# Shaping a minibinder for a Campylobacter DUF4878 protein

The target is a DUF4878 domain-containing protein from Campylobacter.

Target sequence: MKFTRLLLIAILTFFITCGQESAEDVALNAIKALISGNDKKLSEYFALDEVTKSQGEQSAIKSKLKETSQELQEKIAKNGGLKDILVLNSTDEDDGIVVEINMLFNNQNSEKSQVKLEKIDGRWAVSF

Starting binder sequence: DERKERARRFARRSVARAEEEKKNGDGNNGNFFLQLYASFYDLLYDDDDDADLIRRAIAVARS

Backbone model:
């Protein structure tokens, strides 16, 4: 009896926790999706269905994401590979969050980026 | 509208920060998101008043 109720509570907690990503997690995972070229995750993290007005506009944006993914992969390779991706800070701005990310490369070079996120339909997404 | 104005403010801050970091000789300037952001802004809003902002963003990203 008690074990069964504890298991059900654990399962419910797990689903609630897994159903929402923080702004910092979305920023990190959007960069990881760029690195991997995962079109489905890019569409989701960049909220393309929600922010574009037409299929032509969405297609143009997807083409730019693919170009950026390729450039990022080339930069990573030039620097000997990616060592780590870290959140440096996050700041509330203009009803959203700006997350500062540092990509550390194996040759000890690094690149900082600022990612703007807004809440769209209760989920964080990269905004433009 | 409100989303466009927020995006413009963020783009201006991001370009200014990147220009300042380049001026200080920091060879590790982040530019891939700035270039992406400028391209998306131009595609989504298509406003002639923002042409200078887009050019500055691209110039900083390429340096």
């Amino acid at each position: 009896m008690k074990f069964t109720r504890l298991l059900l509570i654990a399962i419910l907690t797990f689903f609630i926790t897994c159903g929402q990503e923080s702004a910092e997690d979305v920023a990190l995972n959007a960069i990881k999706a760029l690195i991997s070229g995962n079109d489905k995750k890019l569409s989701e993290y960049f909220a393309l269905d929600e922010v574009t007005k037409s299929q032509g506009e969405q297609s143009a944006i997807k083409s730019k994401l693919k170009e950026t993914s390729q450039e990022l992969q080339e930069k990573i390779a030039k620097n000997g590979g990616l060592k780590d991706i870290l959140v440096l800070n996050s700041t509330d701005e203009d009803d959203g969050i700006v997350v500062e990310i540092n990509m550390l490369f194996n040759n000890q070079n690094s690149e900082k980026s600022q990612v703007k996120l807004e809440k769209i339909d209760g989920r964080w997404a990269v905004s433009f | 509208d409100e989303r466009k104005e927020r995006a413009r403010r963020f783009a201006r801050r991001s370009v200014a920060r990147a220009e300042e970091e380049k001026k200080n000789g920091d060879g590790n300037n982040g530019n891939f998101f700035l270039q992406l952001y400028a391209s998306f802004y131009d595609l989504l809003y298509d406003d002639d008043d923002d042409a200078d902002l887009i050019r500055r963003a691209i110039a900083v990203a390429r340096s």

All structures and changes in binding described here are computer predictions, not laboratory measurements.

## The second helix and its neighbours

What happens with the binder substitutions S39E and L43I? Both sit in the second helix, where Ser39 touches target Lys64 and Leu43 rests against target Ala60 and Ile61.

Result: The mutant ranks far better and becomes the parent sequence. Glu39 stays against Lys64, while Ile43 keeps both partners and adds target Glu57. An acid beside lysine may help, as may the fit of isoleucine, but their effects cannot be separated.

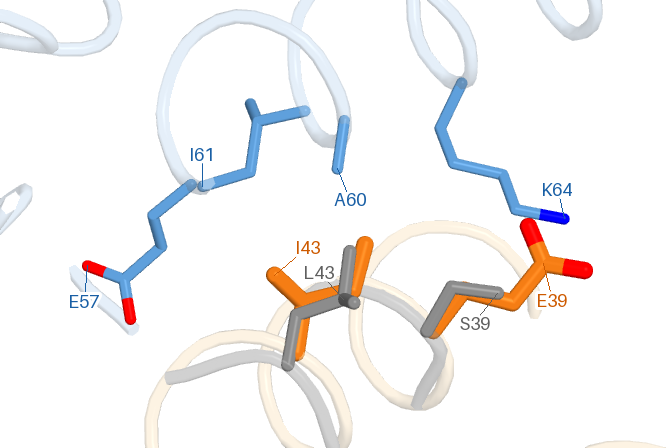
S39E and L43I near target Glu57, Ala60, Ile61 and Lys64, with old side chains gray, new ones orange and target residues blue. Dashes in these pictures mark polar contacts in a single prediction; the text follows the consensus of the predictions, so the two can differ.

What about S14Q with F33I? Ser14, in the first helix, has no steady partner, while Phe33, in the second, touches target Val115 and Val126.

Result: It ranks about the same, so the parent sequence stays. Gln14 reaches target Gln114, and Ile33 trades the valines for target Ser113. Gain and loss may cancel.

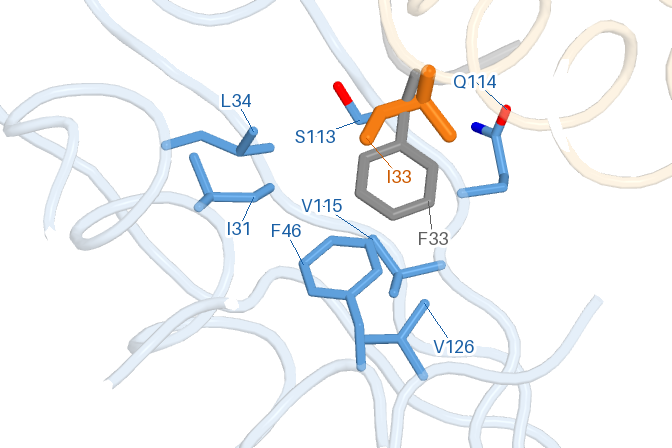
F33I among target Phe46, Ser113, Val115 and Val126.

How does F33L fare with Q35M? Phe33 again starts against the target's two valines, and nearby Gln35 only grazes target Glu71.

Result: This pair ranks far worse and is dropped. Leu33 meets target Ile31 and Ser113, Met35 finds no lasting partner, and binder Asn31 loses its backbone hydrogen bond to target Glu111. Isoleucine also left the valines, so that loss alone seems an insufficient explanation.

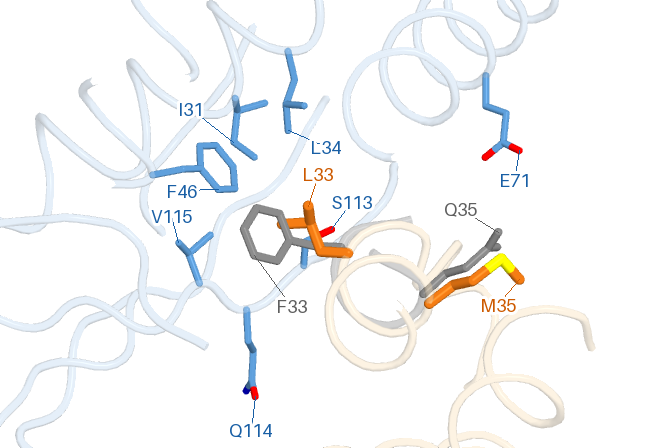
F33L and Q35M with target Ile31, Glu71, Ser113 and Val115.

## Both helices and the connecting loop

What do R6Y and Y37F do? First-helix Arg6 touches target Asp94 and forms salt bridges with Asp95 and Glu118; second-helix Tyr37 lies against target Lys116 and Phe128.

Result: The mutant ranks far worse and is set aside. Tyr6 contacts target Asp95, Gly96 and Lys116, while Phe37 retains only Phe128. Removing a positive charge from an acidic patch is a plausible cause, though neither substitution is tested alone.

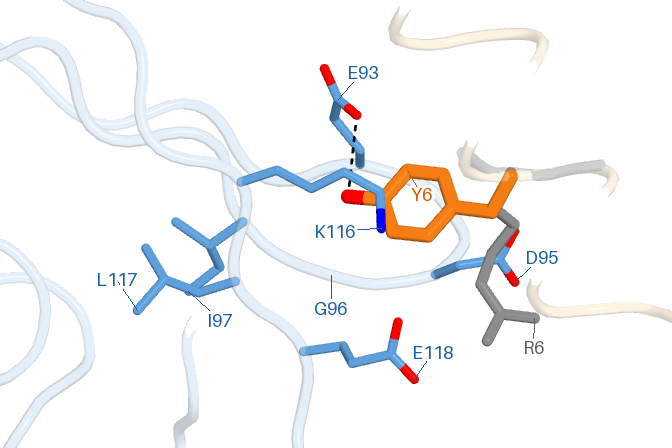
R6Y beside target Asp95, Gly96, Lys116 and Glu118.

What if N29Q accompanies F40V? In the binder's loop, Asn29 hydrogen-bonds to the backbone of target Ser110. In the second helix, Phe40 nestles among target Phe46, Ile61, Lys64, Leu65 and Phe128.

Result: The pair ranks better, and both substitutions carry forward. Gln29 lies against target Phe105, Asn109 and Ser110, its backbone bonding to Lys75 and Ser110. Val40 keeps only Ile61 and Phe128. Better anchoring of the loop may outweigh the missing ring.

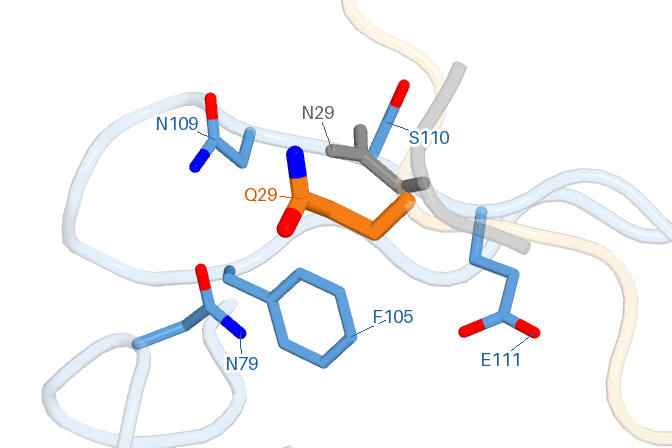
N29Q alongside target Phe105, Asn109 and Ser110.

How about R6H with L44E? Arg6 pairs with target Asp95 and Glu118, and Leu44, in the second helix, contacts target Glu57, Ile61 and Phe128.

Result: Ranking far worse, the mutant is discarded. Its placement is too uncertain to read contacts from. Mostly neutral histidine could forfeit the salt bridges, and Glu44 could be repelled by target Glu57.

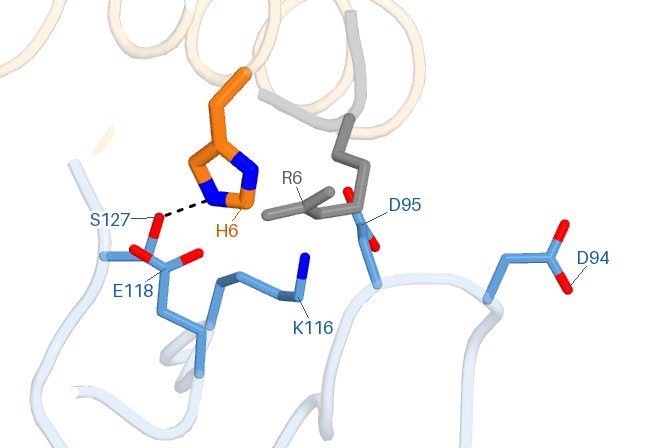
R6H with target Asp94, Asp95, Lys116 and Glu118.

What does A7M do alone? Ala7, in the first helix, just brushes target Lys116 and Phe128.

Result: It ranks far worse, so alanine stays. Met7 settles against Phe128, but binder Arg13 loses its salt bridge to target Asp94, and the loop loses hydrogen bonds to target Ser110 and Ser113. The added bulk probably nudges the binder out of position.

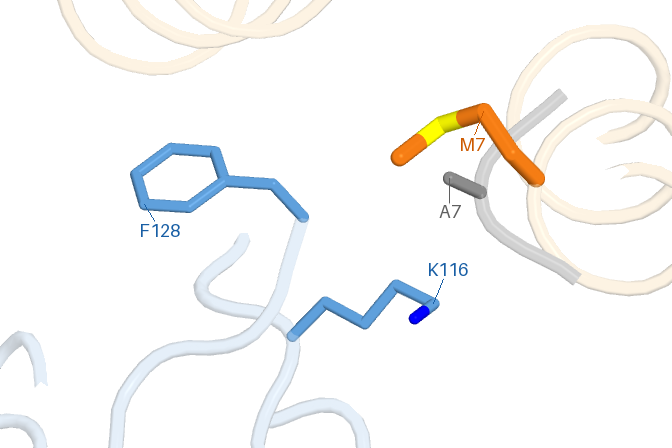
A7M next to target Lys116 and Phe128.

What follows from F32D and I43R in the second helix? Phe32 sits among target Ile31, Thr68, Leu72, Met103 and Glu111, while Ile43 touches target Ala60, Ile61 and Lys64.

Result: The mutant ranks far worse and is rejected. Asp32 forms a salt bridge with target Lys75 but sits near the like-charged Glu111, and Arg43 retains only Ala60. Both charges probably sacrifice useful hydrophobic packing.

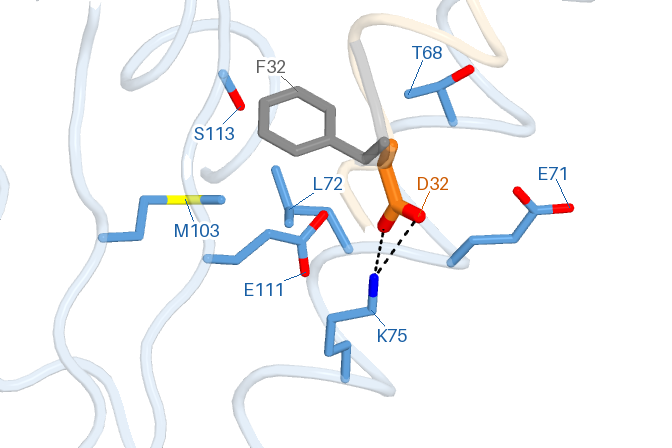
F32D among target Leu72, Lys75, Met103 and Glu111.

Where do E21S and Y37L lead? Glu21, in the first helix, lies near another acid, target Glu100, and Tyr37 leans on target Phe128.

Result: The ranking hardly moves, and neither substitution is kept. Ser21 has no steady contact, while Leu37 still meets Phe128, suggesting that position 37 can manage without a ring.

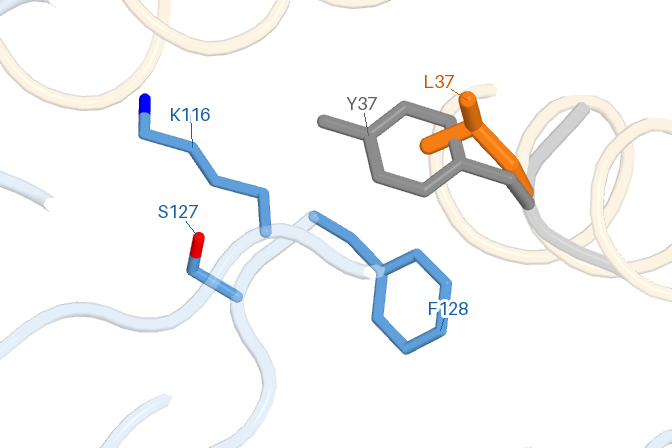
Y37L near target Lys116, Ser127 and Phe128.

What is the effect of Q29V? Gln29 holds the loop against target Phe105, Asn109 and Ser110, with backbone hydrogen bonds to Lys75 and Ser110.

Result: Valine ranks worse, so glutamine remains. Val29 makes no stable contact, and binder Asn31 loses its hydrogen bond to target Ser113. A short, branched side chain may lack the reach or backbone shape needed here.

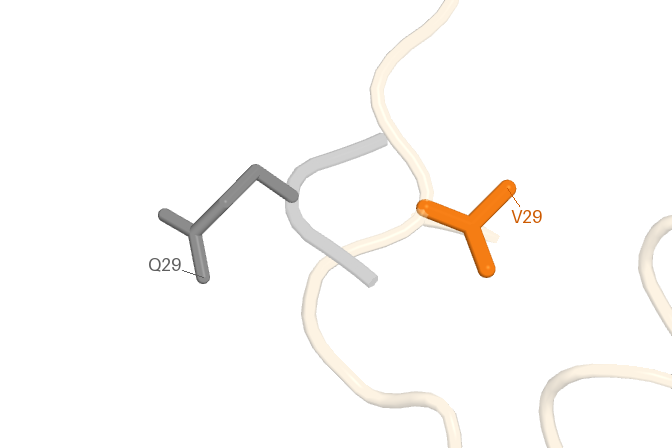
Q29V with the old binder overlaid on the new pose and no target residue near enough to draw.

How do R6L and Y45M compare with the parent sequence? Arg6 bridges to target Asp95 and Glu118. Tyr45, in the second helix, touches target Phe128 and hydrogen-bonds to its backbone.

Result: Together they rank far worse and are dropped. Leu6 only skims the acidic patch, and Met45 has no steady partner. Either loss could be responsible, although every mutant replacing Arg6 has fallen sharply.

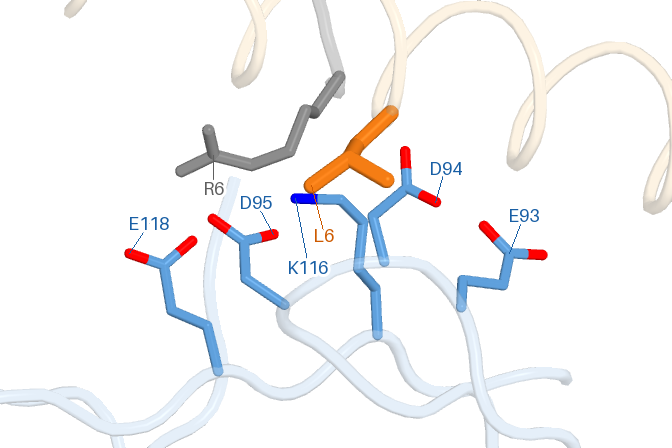
R6L by target Glu93, Asp94, Asp95, Lys116 and Glu118.

What comes of R17I with F33M? First-helix Arg17 pairs with target Glu100 and touches Gln114, while Phe33 contacts target Phe46, Val115 and Val126.

Result: The mutant ranks about level with the parent sequence, which stays. Ile17 keeps Gln114 without the salt bridge. Met33 touches target Ser113 and Val115, and its backbone bonds to Ser113. New hydrogen bonds, including some from the loop, may offset the losses.

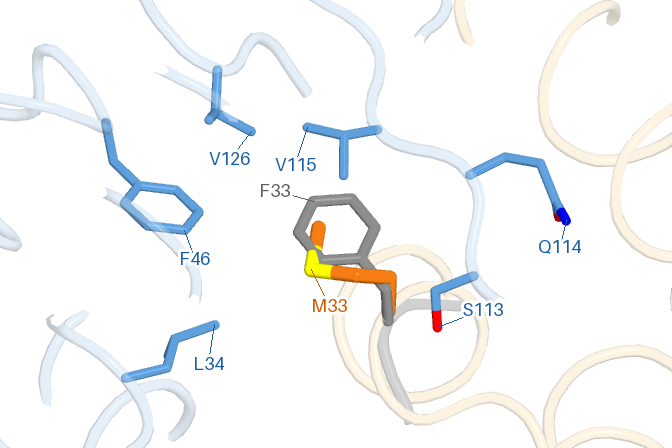
F33M amid target Phe46, Ser113, Val115 and Val126.

What does N28S change? Asn28, in the loop, hydrogen-bonds to the backbone of target Lys112.

Result: Serine ranks better and joins the parent sequence. Ser28 keeps that bond, binder Glu21 gains a salt bridge to Lys112, and the backbone of binder Phe33 bonds to target Ser113. The shorter side chain may let the loop settle more snugly along this target strand.

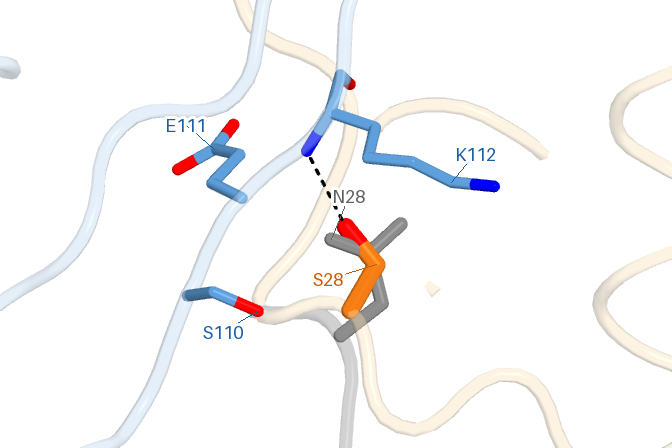
N28S beside target Ser110, Glu111 and Lys112.

## Along the face of the second helix

How does L44Q fare? Leu44 rests against target Glu57, Ile61 and Phe128.

Result: It ranks much the same and is not adopted. Gln44 gives up that packing, but its backbone hydrogen-bonds to target Lys53, perhaps an even exchange.

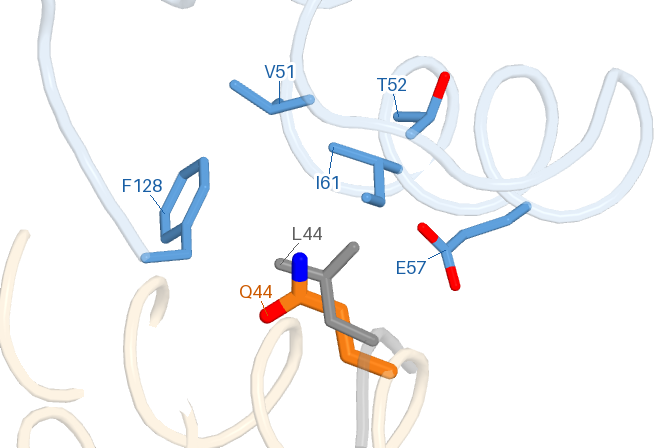
L44Q near target Val51, Glu57, Ile61 and Phe128.

What if Y37L is paired with I43F? Tyr37 contacts target Phe128, and Ile43 spans target Ala60, Ile61 and Lys64.

Result: With little change in rank, the parent sequence stands. Leu37 holds on to Phe128, while Phe43 touches only Ala60. Both positions seem to accept more than one hydrophobic shape.

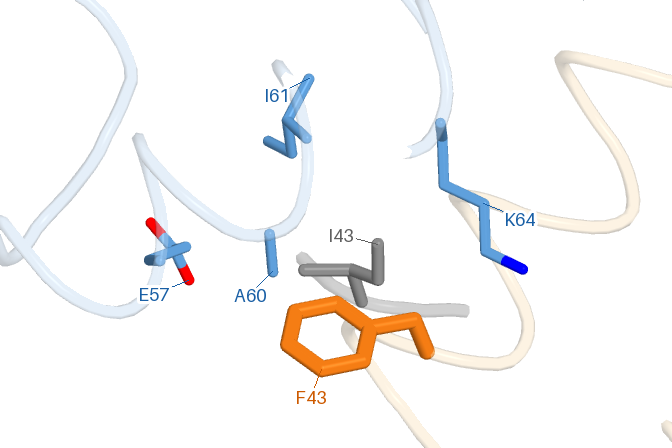
I43F with target Glu57, Ala60, Ile61 and Lys64.

What happens when F32Y adds a hydroxyl and Y45F removes one? Phe32's partners include target Ile31, Leu72 and Met103, and Tyr45 bonds to the backbone of target Phe128.

Result: The combination ranks far worse and is discarded. Tyr32 leaves Ile31 and Met103 to lie against target Glu71, Leu72 and Lys75. Phe45 loses the bond and scarcely reaches Phe128. A hydroxyl may be unwelcome in the greasy pocket, needed at position 45, or both.

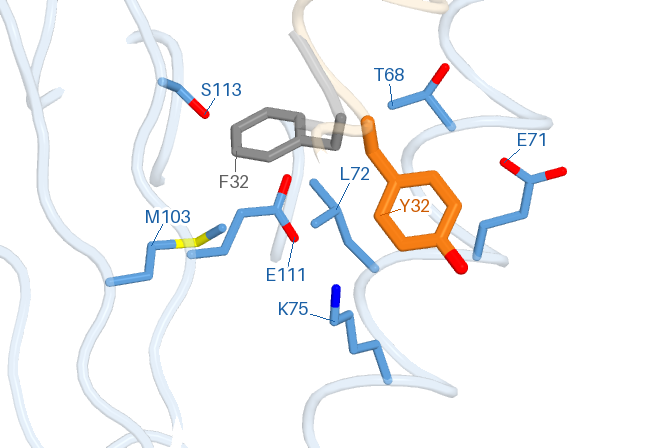
F32Y among target Glu71, Leu72, Lys75 and Met103.

## The target's strands and flanking helix

What about F10Q and E21V in the first helix? Phe10 covers target Val98, Gln114 and Lys116, while Glu21 pairs with target Lys112 near Glu100.

Result: This mutant ranks far worse and is not kept. Gln10 retains only Lys116, Val21 has no steady partner, and binder Ser28 loses its bond to Lys112. Losing the ring's broad coverage, the salt bridge, or both probably explains the fall.

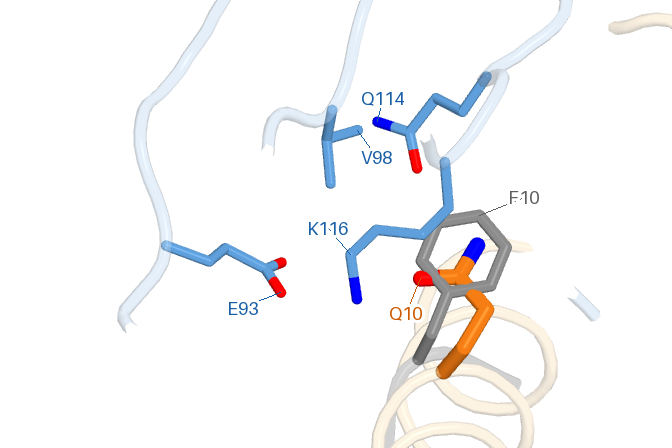
F10Q beside target Val98, Gln114 and Lys116.

How do Q29H and E39Y perform? Gln29 contacts target Lys75, Phe105, Asn109 and Ser110, and Glu39 touches target Lys64 near the like-charged Glu67.

Result: They rank worse, leaving the parent sequence in place. His29 hydrogen-bonds to Asn109 and keeps the backbone bond to Ser110, but loses Phe105 and Lys75. Tyr39 still meets Lys64. A looser loop or the missing negative charge could be responsible.

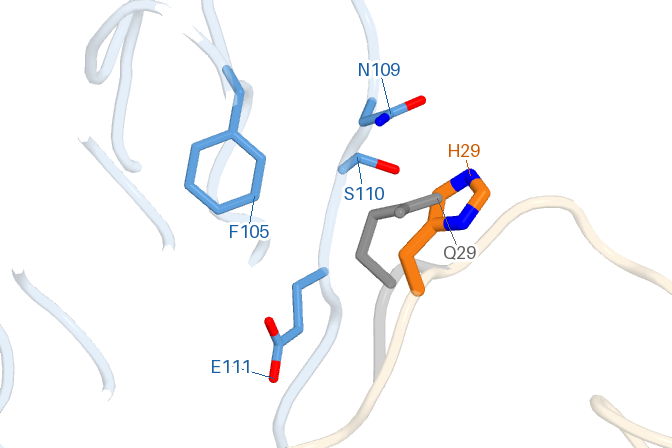
Q29H alongside target Phe105, Asn109 and Ser110.

## The whole interface

The best design carries N28S, N29Q, S39E, F40V and L43I. It ranks far better than the start, with a confidently predicted interface.

Final binder sequence: DERKERARRFARRSVARAEEEKKNGDGSQGNFFLQLYAEVYDILYDDDDDADLIRRAIAVARS

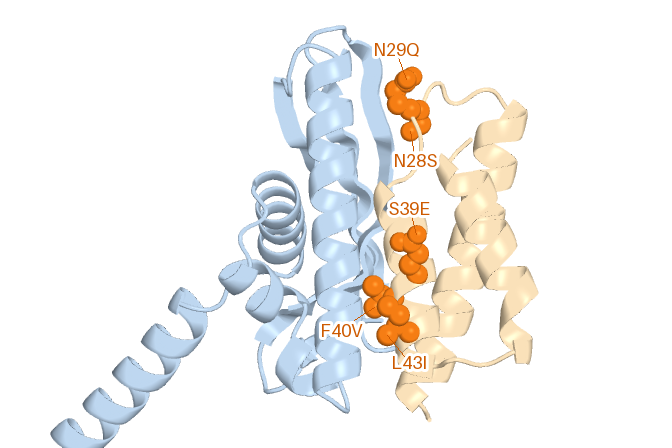
The final complex, with the target pale blue, the binder pale orange and side chains that differ from the start as orange spheres.

In the binder's first helix, the predictions favor arginines at 6, 9 and 13 facing target Glu93, Asp94 and Glu118, a small residue at 7, and phenylalanine at 10 across the target's strands. In the loop, they favor serine at 28 and glutamine at 29, which support hydrogen bonds along target Ser110 to Ser113.

In the second helix, they favor phenylalanine at 32 against target Ile31, Leu72 and Met103, and tyrosine at 45 bonding to target Phe128. Between these, the best design presents hydrophobic side chains at 33, 36, 40 and 43, with glutamate at 39 beside target Lys64. Binder positions 37, 43 and 44 allow some variation.

The clearest things to avoid, each tested alone, are bulky methionine at 7 and valine at 29. Paired substitutions also argue, less directly, against removing the charge at 6, the ring at 10 or the hydroxyl at 45, and against adding polarity at 32 or charge at 43 and 44.